# Mutating a minibinder against a bacterial KaiB domain-containing protein

Target, a bacterial KaiB domain-containing protein: MDCSAIYKFRLYVAGDAPNSMQALENLQTLCDAHLAQHYEIEVVDVFREQMRALEDGVFMTPTLLKLEPPAVRRIVGSLKQTEDVLLALGLPPR

Starting minibinder: MEADKKVQEEFIKMAKKNGEEVNEIDGPEWYFAVMKNLLKEGKVSPEELEKLINKRFPKPEKEGKEIVKLVLKAVQ

Predicted starting complex, target first:
């Protein structure tokens, strides 16, 4: 079965904390602008899944994991700097 | 809390040493409070936490023990 490249993200957030909420908004905007509909975002609340976050190496929120396509990438912070985020994820800046 | 902020600053420093940019994170009253609670309840041991930190931040090696000391101090 041939699957087009679909980006899979996991965003660890701390409830309704301000920078966590900003990161979710920024991630959604970035994905809509650069990935069209070829992405999936899982939002994980560290208050609800405490051990999962710790075992995934999350010590600060918000933290974004790009899980697919390989290689796995990690970005800590509100994702406000769009061009830096695109570069870190391996995406073209335009 | 000053101790809580110190621990958070160490995590930021470790991320930067491992080549990561860290921007605008939530304050220590959010996720760091979760870590303190896990230690208080025994759901994670200081040894387990040290191993997780060392795995996450391999550079410089073996800094997890020092960070855990700061976390434990902040729990008290």
């Amino acid at each position: 079965m041939d699957c087009s490249a679909i980006y899979k993200f996991r965003l660890y957030v701390a409830g309704d904390a301000p920078n966590s909420m900003q990161a979710l908004e920024n991630l959604q905007t970035l994905c809509d602008a650069h990935l069209a509909q070829h992405y999936e975002i899982e939002v994980v609340d560290v208050f609800r899944e405490q051990m999962r976050a710790l075992e995934d190496g999350v010590f600060m929120t918000p933290t974004l994991l790009k899980l697919e396509p390989p290689a796995v990438r990690r970005i800590v912070g509100s994702l406000k700097q769009t061009e830096d985020v695109l570069l870190a994820l391996g995406l073209p800046p335009r | 809390m000053e101790a809580d902020k110190k621990v958070q600053e160490e995590f930021i420093k470790m991320a930067k040493k491992n080549g990561e940019e860290v921007n605008e994170i939530d304050g220590p009253e959010w996720y760091f409070a979760v870590m303190k609670n896990l230690l208080k309840e025994g759901k994670v041991s200081p040894e387990e936490l040290e191993k997780l930190i060392n795995k996450r931040f391999p550079k410089p090696e073996k800094e997890g023990k020092e960070i855990v000391k700061l976390v434990l101090k902040a729990v008290q």

All structures and binding outcomes here were estimated by computation, and none has been measured.

1. The first step was W30->K, in the binder's second helix, where the tryptophan lay against target A14, A17, P18 and F47. Following this mutation, the complex showed greatly impaired predicted binding, and the starting design remained the running best. The variant could not be placed reliably on the target. A flexible, charged lysine was probably a poor substitute for a broad ring on this nonpolar patch.

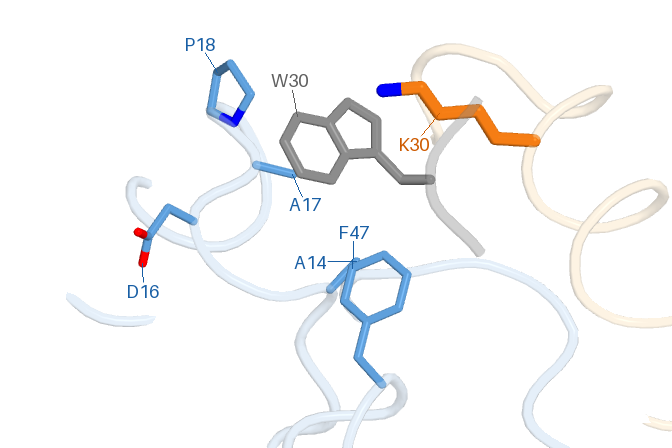
W30->K laid onto the earlier pose, with the old side chain gray, the new one orange, and target A14, D16, A17, P18 and F47 blue. These views use one predicted model apiece and draw its polar contacts as dashes; the text follows the consensus of the predictions, so the two can differ.

2. D26->L changed a binder loop aspartate that touched target A17 and hydrogen-bonded to N19, S20 and T61. Predicted affinity worsened, and the mutation was dropped. Leucine kept only a contact with target N19, while neighboring binder I25 lost its hold on target N19 and M60. New contacts from binder E21 apparently could not make up for the missing hydrogen bonds.

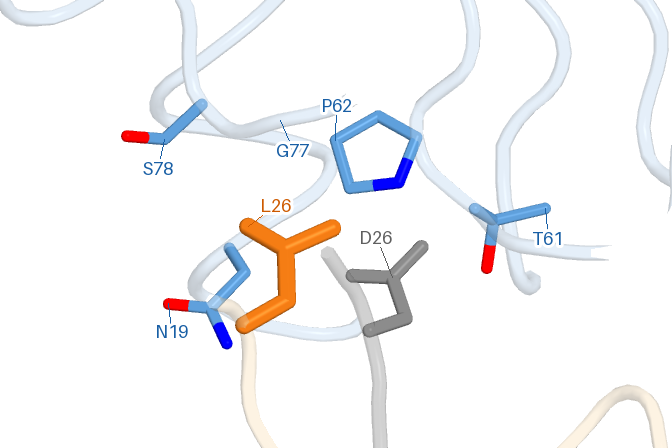
D26->L, with the old binder laid onto the new pose, near target N19, T61, P62, G77 and S78.

3. F57->Y added a hydroxyl to a binder loop ring that rested on target F59. It appeared inconsequential for predicted binding and was not kept. Tyrosine still met F59, although binder V44 and L49 lost contact with target L54. Either aromatic ring seemed able to serve here.

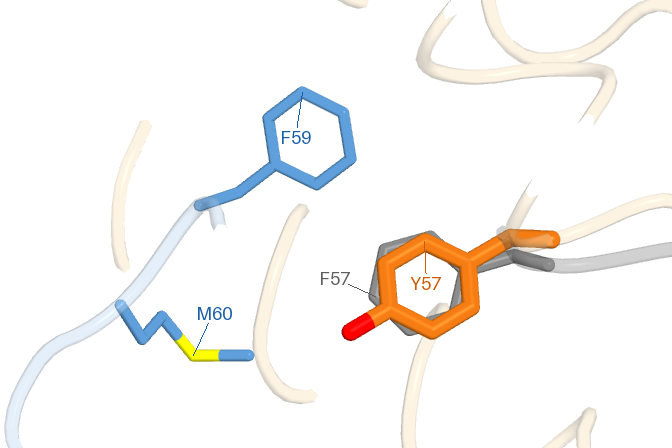
F57->Y beside target F59 and M60.

4. N23->Y altered a binder loop residue whose backbone hydrogen-bonded to those of target V76 and S78. The mutation was predicted to leave complex formation essentially unaffected, so the running best stood. Tyrosine kept the V76 bond, touched target Q81 and hydrogen-bonded to D84, but lost the S78 bond. These gains and losses may have offset each other.

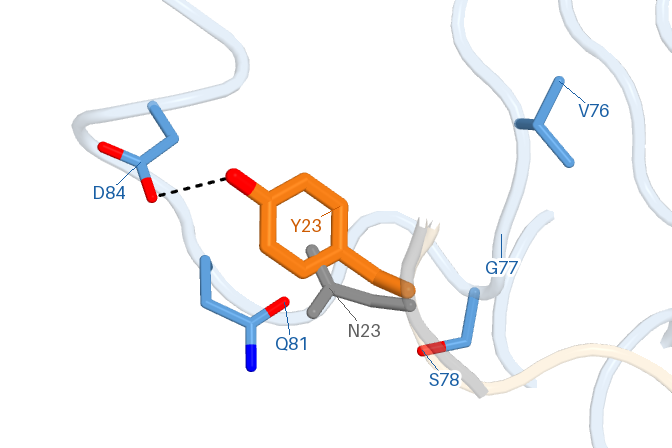
N23->Y among target V76, G77, S78, Q81 and D84.

5. D26->P + Y31->L replaced both the aspartate bonded to target N19, S20 and T61 and a second-helix tyrosine that contacted target V46 and the stretch from V58 to T61. Following these mutations, the complex showed impaired predicted binding, and neither was retained. The binder shifted, leaving proline against target M60 and V76, and leucine against F59 alone. Proline has neither a carboxylate nor a backbone NH, so the lost bonds at position 26 were a plausible cause, though this step did not separate the two mutations.

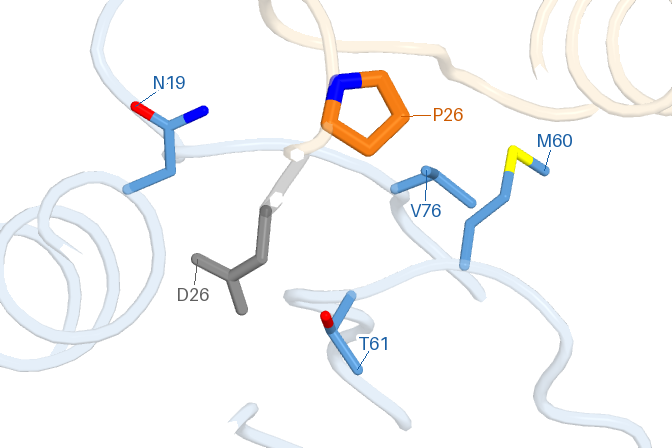
D26->P, with the old binder laid onto the new pose, near target N19, M60, T61 and V76.

6. V22->E put a charge where a binder loop valine touched target V76. Predicted affinity was maintained, and valine stayed in the running best. Glutamate reached both M60 and V76 of the target, suggesting that its methylene groups could stand in for a small nonpolar side chain.

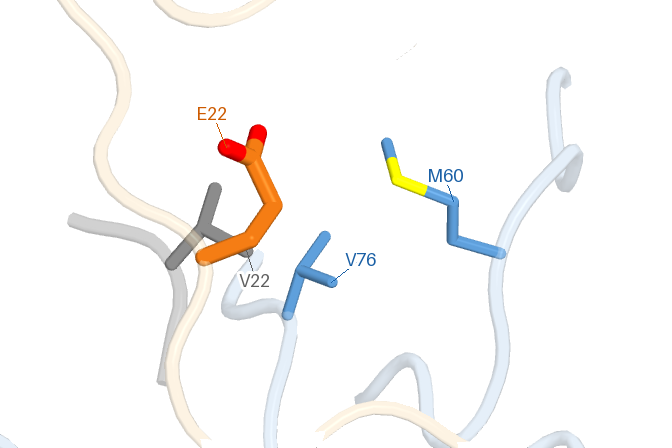
V22->E beside target M60 and V76.

7. L52->H lay in the binder's third helix, where leucine leaned on target L54. It appeared beneficial to predicted binding and entered the running best. Histidine preserved that contact, hydrogen-bonded to the L54 backbone and reached target E55. Elsewhere, binder N37 gained a hydrogen bond to target Q50, while binder Y31 drew away from target M60 and T61. The benefit may have come from a ring that could both cover nonpolar surface and offer a polar partner to the target helix.

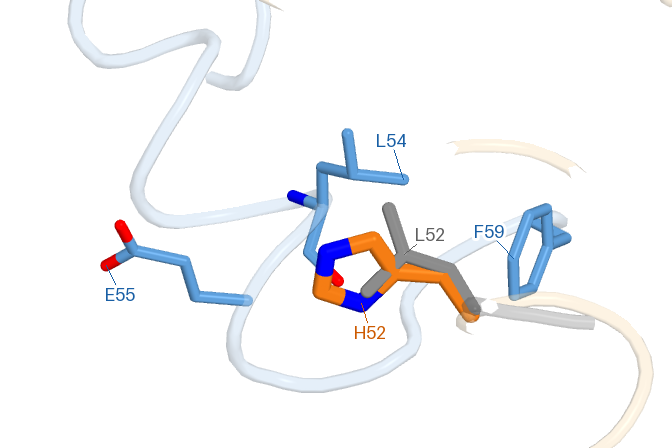
L52->H near target L54, E55 and F59.

8. V22->Q + L49->I changed the loop valine, now against target M60, and a third-helix leucine that only grazed target L54 and F59. The pair was predicted to disfavor complex formation and was discarded. Glutamine contacted target V76 and made a backbone hydrogen bond to it, whereas isoleucine had no lasting target contact. Lost nonpolar contact at either site, or a beta-branched residue in the helix, could have been responsible.

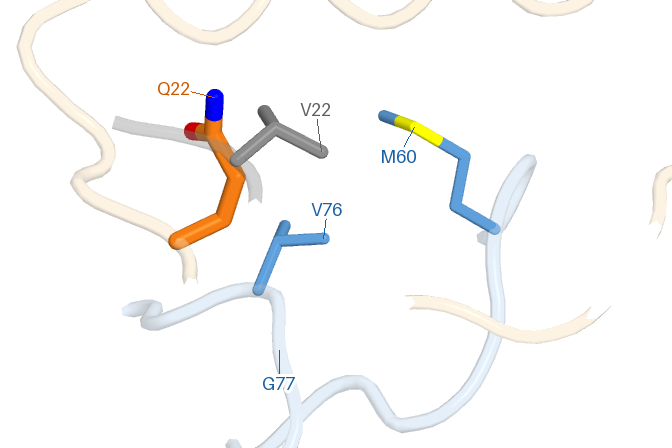
V22->Q near target M60, V76 and G77.

9. V34->W + H52->V exchanged a second-helix valine touching target F47 and Q50, and the histidine engaging target L54 and E55. Following the pair, modelled binding was impaired, so V34 and H52 stayed. Tryptophan spread over target V46, F47, Q50, A53 and V58, and the new valine met L54 and F59 without a hydrogen bond. Losing histidine may have undone its earlier benefit, or the bulky ring may have fitted awkwardly despite its wider reach.

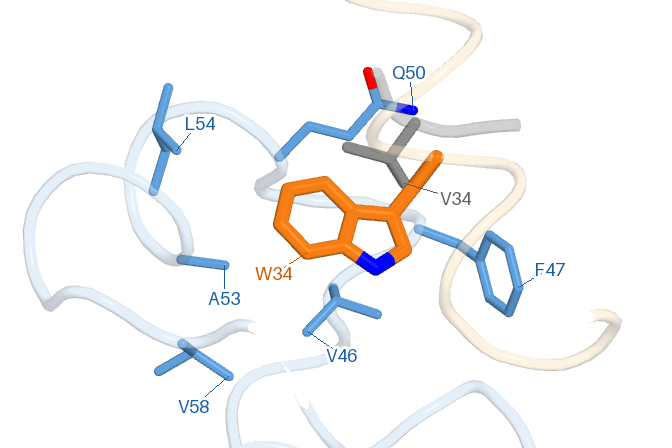
V34->W among target V46, F47, Q50, A53, L54 and V58.

10. F11->V + E21->F replaced a first-helix phenylalanine lying on target F59 and M60, and a loop glutamate that brushed target V76. Predicted affinity worsened sharply, and both mutations were dropped. Valine retained M60 but no longer reached F59, while the new phenylalanine still only skimmed V76. Poorer coverage of target F59 was one likely cost and a largely unpartnered ring another, but their shares could not be separated.

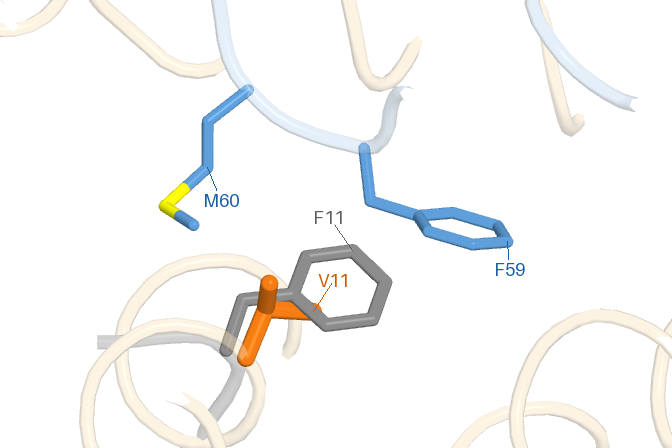
F11->V beside target F59 and M60.

11. Y31->I changed the second-helix tyrosine, whose only target partner in the running best was F59. The mutation appeared beneficial to computed binding and was carried forward alongside H52. Isoleucine also touched only F59, so the contacts did not explain the gain. A compact nonpolar side chain may simply have fitted this space more easily.

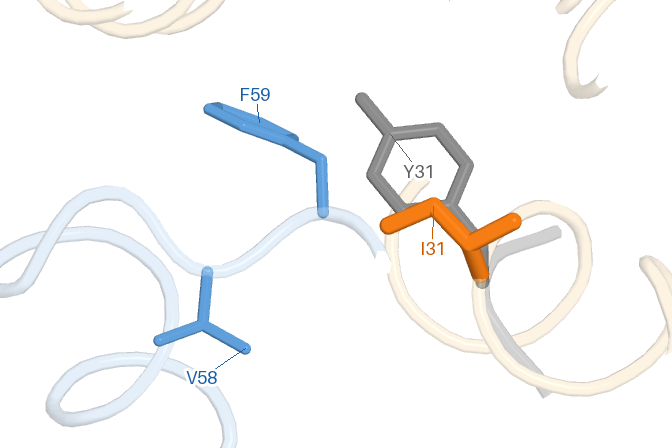
Y31->I beside target V58 and F59.

12. N23->E introduced a charge at a binder loop position by then only lightly touching target V76 and G77. It was predicted to leave complex formation about the same and was not adopted. Glutamate made glancing contact with those residues and target S78, probably too little for its charge to matter.

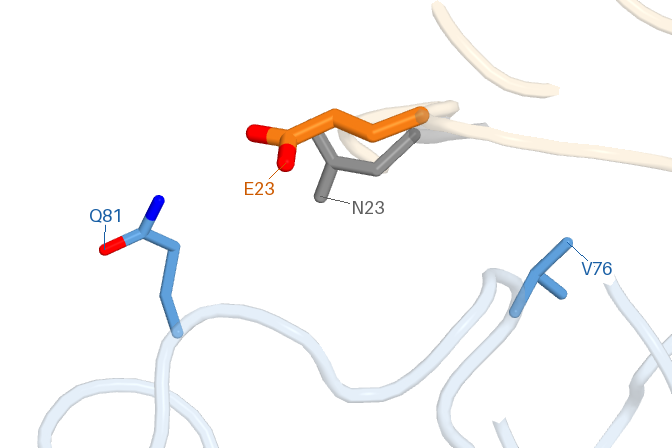
N23->E near target V76 and Q81.

13. E10->L + E24->D changed two binder glutamates. E10, in the first helix, had no persistent target contact, while E24, in the loop, made a backbone hydrogen bond with target S78 and a salt bridge with K80. Following the pair, the complex showed improved predicted binding, and both joined the running best. Aspartate kept the salt bridge, lay against S78 and hydrogen-bonded to it in place of the backbone pairing. Leucine stayed off the interface, and binder F11 lost contact with target M60. The shorter acid perhaps suited this site better, although an indirect contribution from L10 could not be excluded.

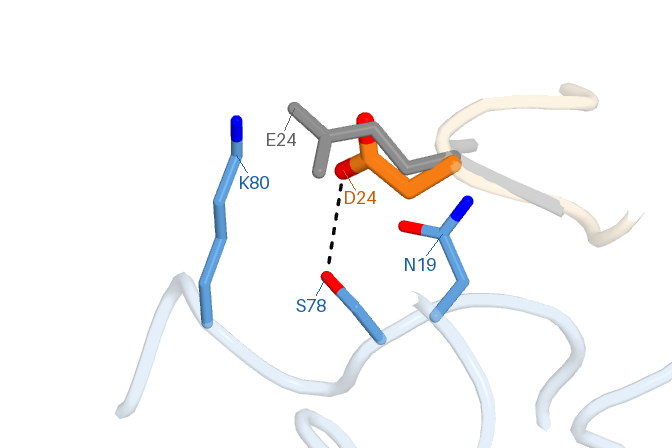
E24->D near target N19, S78 and K80.

14. F11->L removed the first-helix ring that still touched target F59. Predicted affinity was maintained, and the running best kept phenylalanine. Leucine reached F59 too, and binder M35 gained a contact with it. Aromaticity therefore seemed dispensable at position 11, given a nonpolar side chain of sufficient reach.

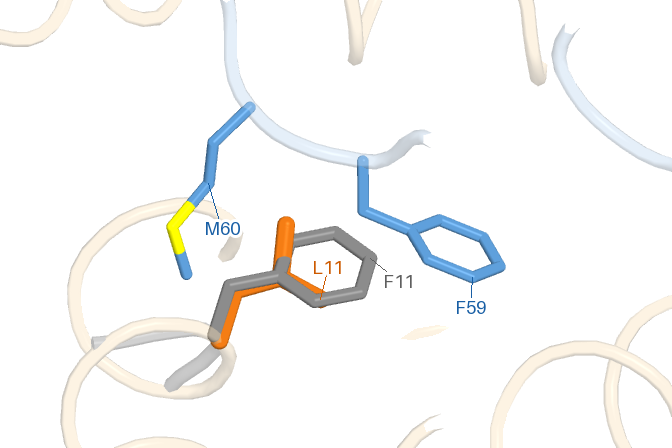
F11->L beside target F59 and M60.

15. D26->F + N37->M replaced the loop aspartate bonded to target N19, S20 and T61, and the second-helix asparagine bonded to target Q50. The pair was predicted to disfavor complex formation strongly and was rejected. Phenylalanine touched target A14, A17 and N19 and bonded to T61 through its backbone, but the bonds to N19 and S20 were gone. Methionine met Q50 without a hydrogen bond. Trading polar bonds for nonpolar contact probably explained the loss, though its size could not be assigned to either mutation alone.

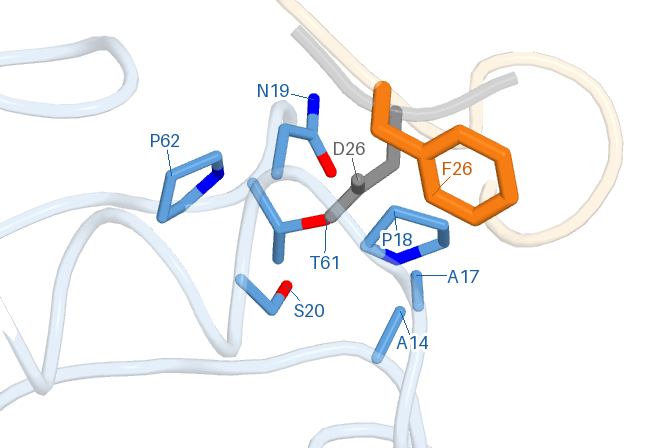
D26->F among target A14, A17, P18, N19, S20, T61 and P62.

16. L38->S shortened a second-helix leucine nestled against target Q50, M51 and L54. Following this mutation, computed binding was impaired, and leucine was retained. Serine scarcely reached M51 and L54. Binder N37 also lost its bond to target Q50, and binder L49 and H52 lost contact with target L54. The leucine thus seemed to help seat several binder residues on the target helix.

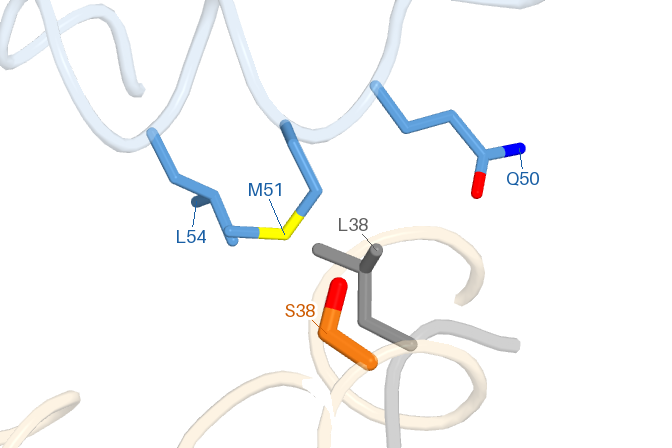
L38->S near target Q50, M51 and L54.

17. I31->L swapped the isoleucine on target F59 for its isomer. Expected affinity was maintained, and isoleucine stayed. Leucine made the same contact, suggesting that the branching of this side chain mattered little. It also pointed to proline as the likelier cause of the loss in step 5, although the surrounding sequence had since changed.

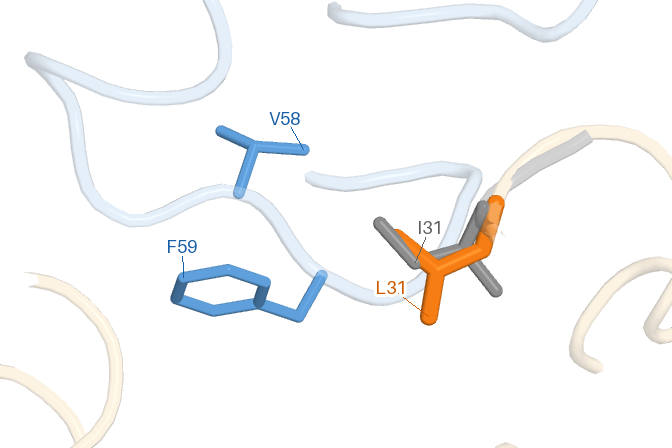
I31->L beside target V58 and F59.

18. D26->G removed the binder loop side chain that sat among target A17, N19, S20 and T61. It appeared detrimental to predicted binding and was not kept. Glycine preserved only the backbone pairing with T61, while binder D24 gained a backbone hydrogen bond to target N19. Backbone bonds apparently could not replace those of the carboxylate, and added loop flexibility may have cost something too.

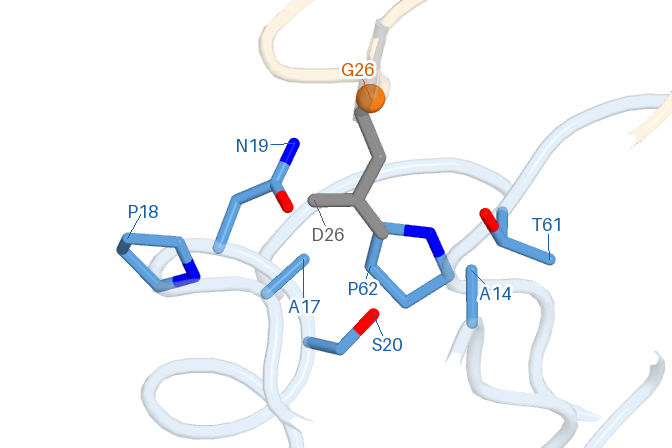
D26->G among target A14, A17, P18, N19, S20, T61 and P62.

19. N23->T changed the binder loop asparagine that skimmed target V76, G77 and S78. The mutation was predicted to leave complex formation essentially unaffected, and the running best stood. Threonine just brushed G77, and binder D24 gained a backbone hydrogen bond with target S78. As with tyrosine and glutamate, the side chain at this position seemed to matter little.

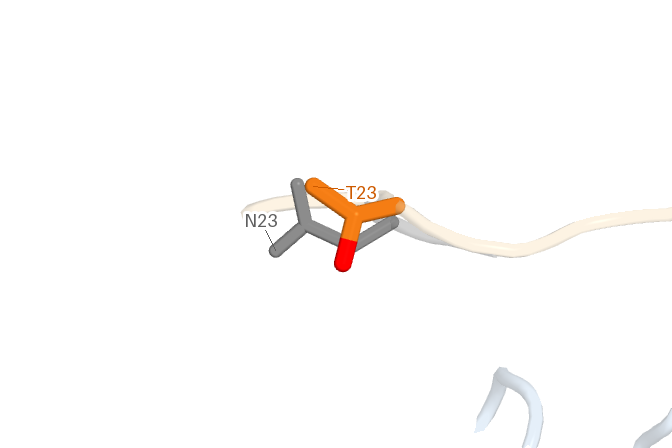
N23->T, with no target residue close enough to be drawn.

The best design overall came from step 13 and carried E10->L + E24->D + Y31->I + L52->H. Its predicted binding was far better than that of the starting design, and its interface was modelled with confidence.

Final minibinder: MEADKKVQELFIKMAKKNGEEVNDIDGPEWIFAVMKNLLKEGKVSPEELEKHINKRFPKPEKEGKEIVKLVLKAVQ

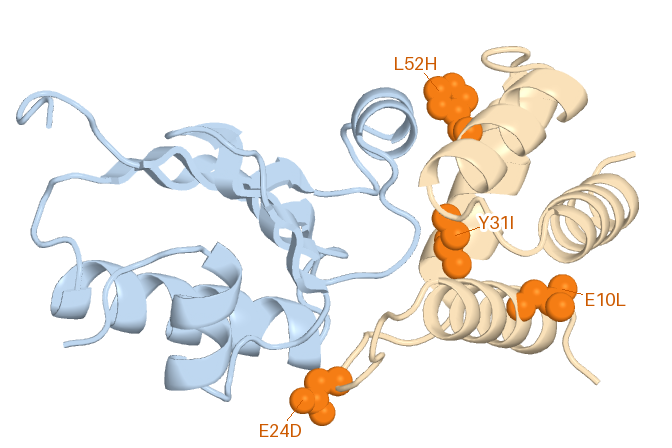
The whole final complex, with the target pale blue, the binder pale orange and the side chains that differ from the start as orange spheres.

For this target, the predictions favored a hydrogen-bonding binder loop beside a largely nonpolar helical face. In the loop, they favored aspartate at binder position 26, bonded to target N19, S20 and T61, and every variant lacking it fared worse. An acid at position 24 paired with target K80, with aspartate favored in the company of L10.

On the helical face, they favored a large aromatic residue at binder position 30, where tryptophan finally lay against target A14, V46, F47 and V58 through T61. Target F59 was surrounded by nonpolar binder side chains: isoleucine or leucine at 31, phenylalanine or leucine at 11, an aromatic ring at 57, and the untested I53. Along the target helix bearing Q50, M51 and L54, the favored binder residues were leucine at 38 and histidine at 52, with N37 bonding to target Q50. H52 kept only its contact with target L54 in the final model, so its earlier hydrogen bond remained an uncertain explanation.

Binder position 23 tolerated varied side chains. The predictions argued against lysine at 30, a small polar residue at 38 and loss of the carboxylate at 26. Less certainly, because they came only in pairs, valine at 11, tryptophan at 34 and methionine at 37 were also choices to avoid.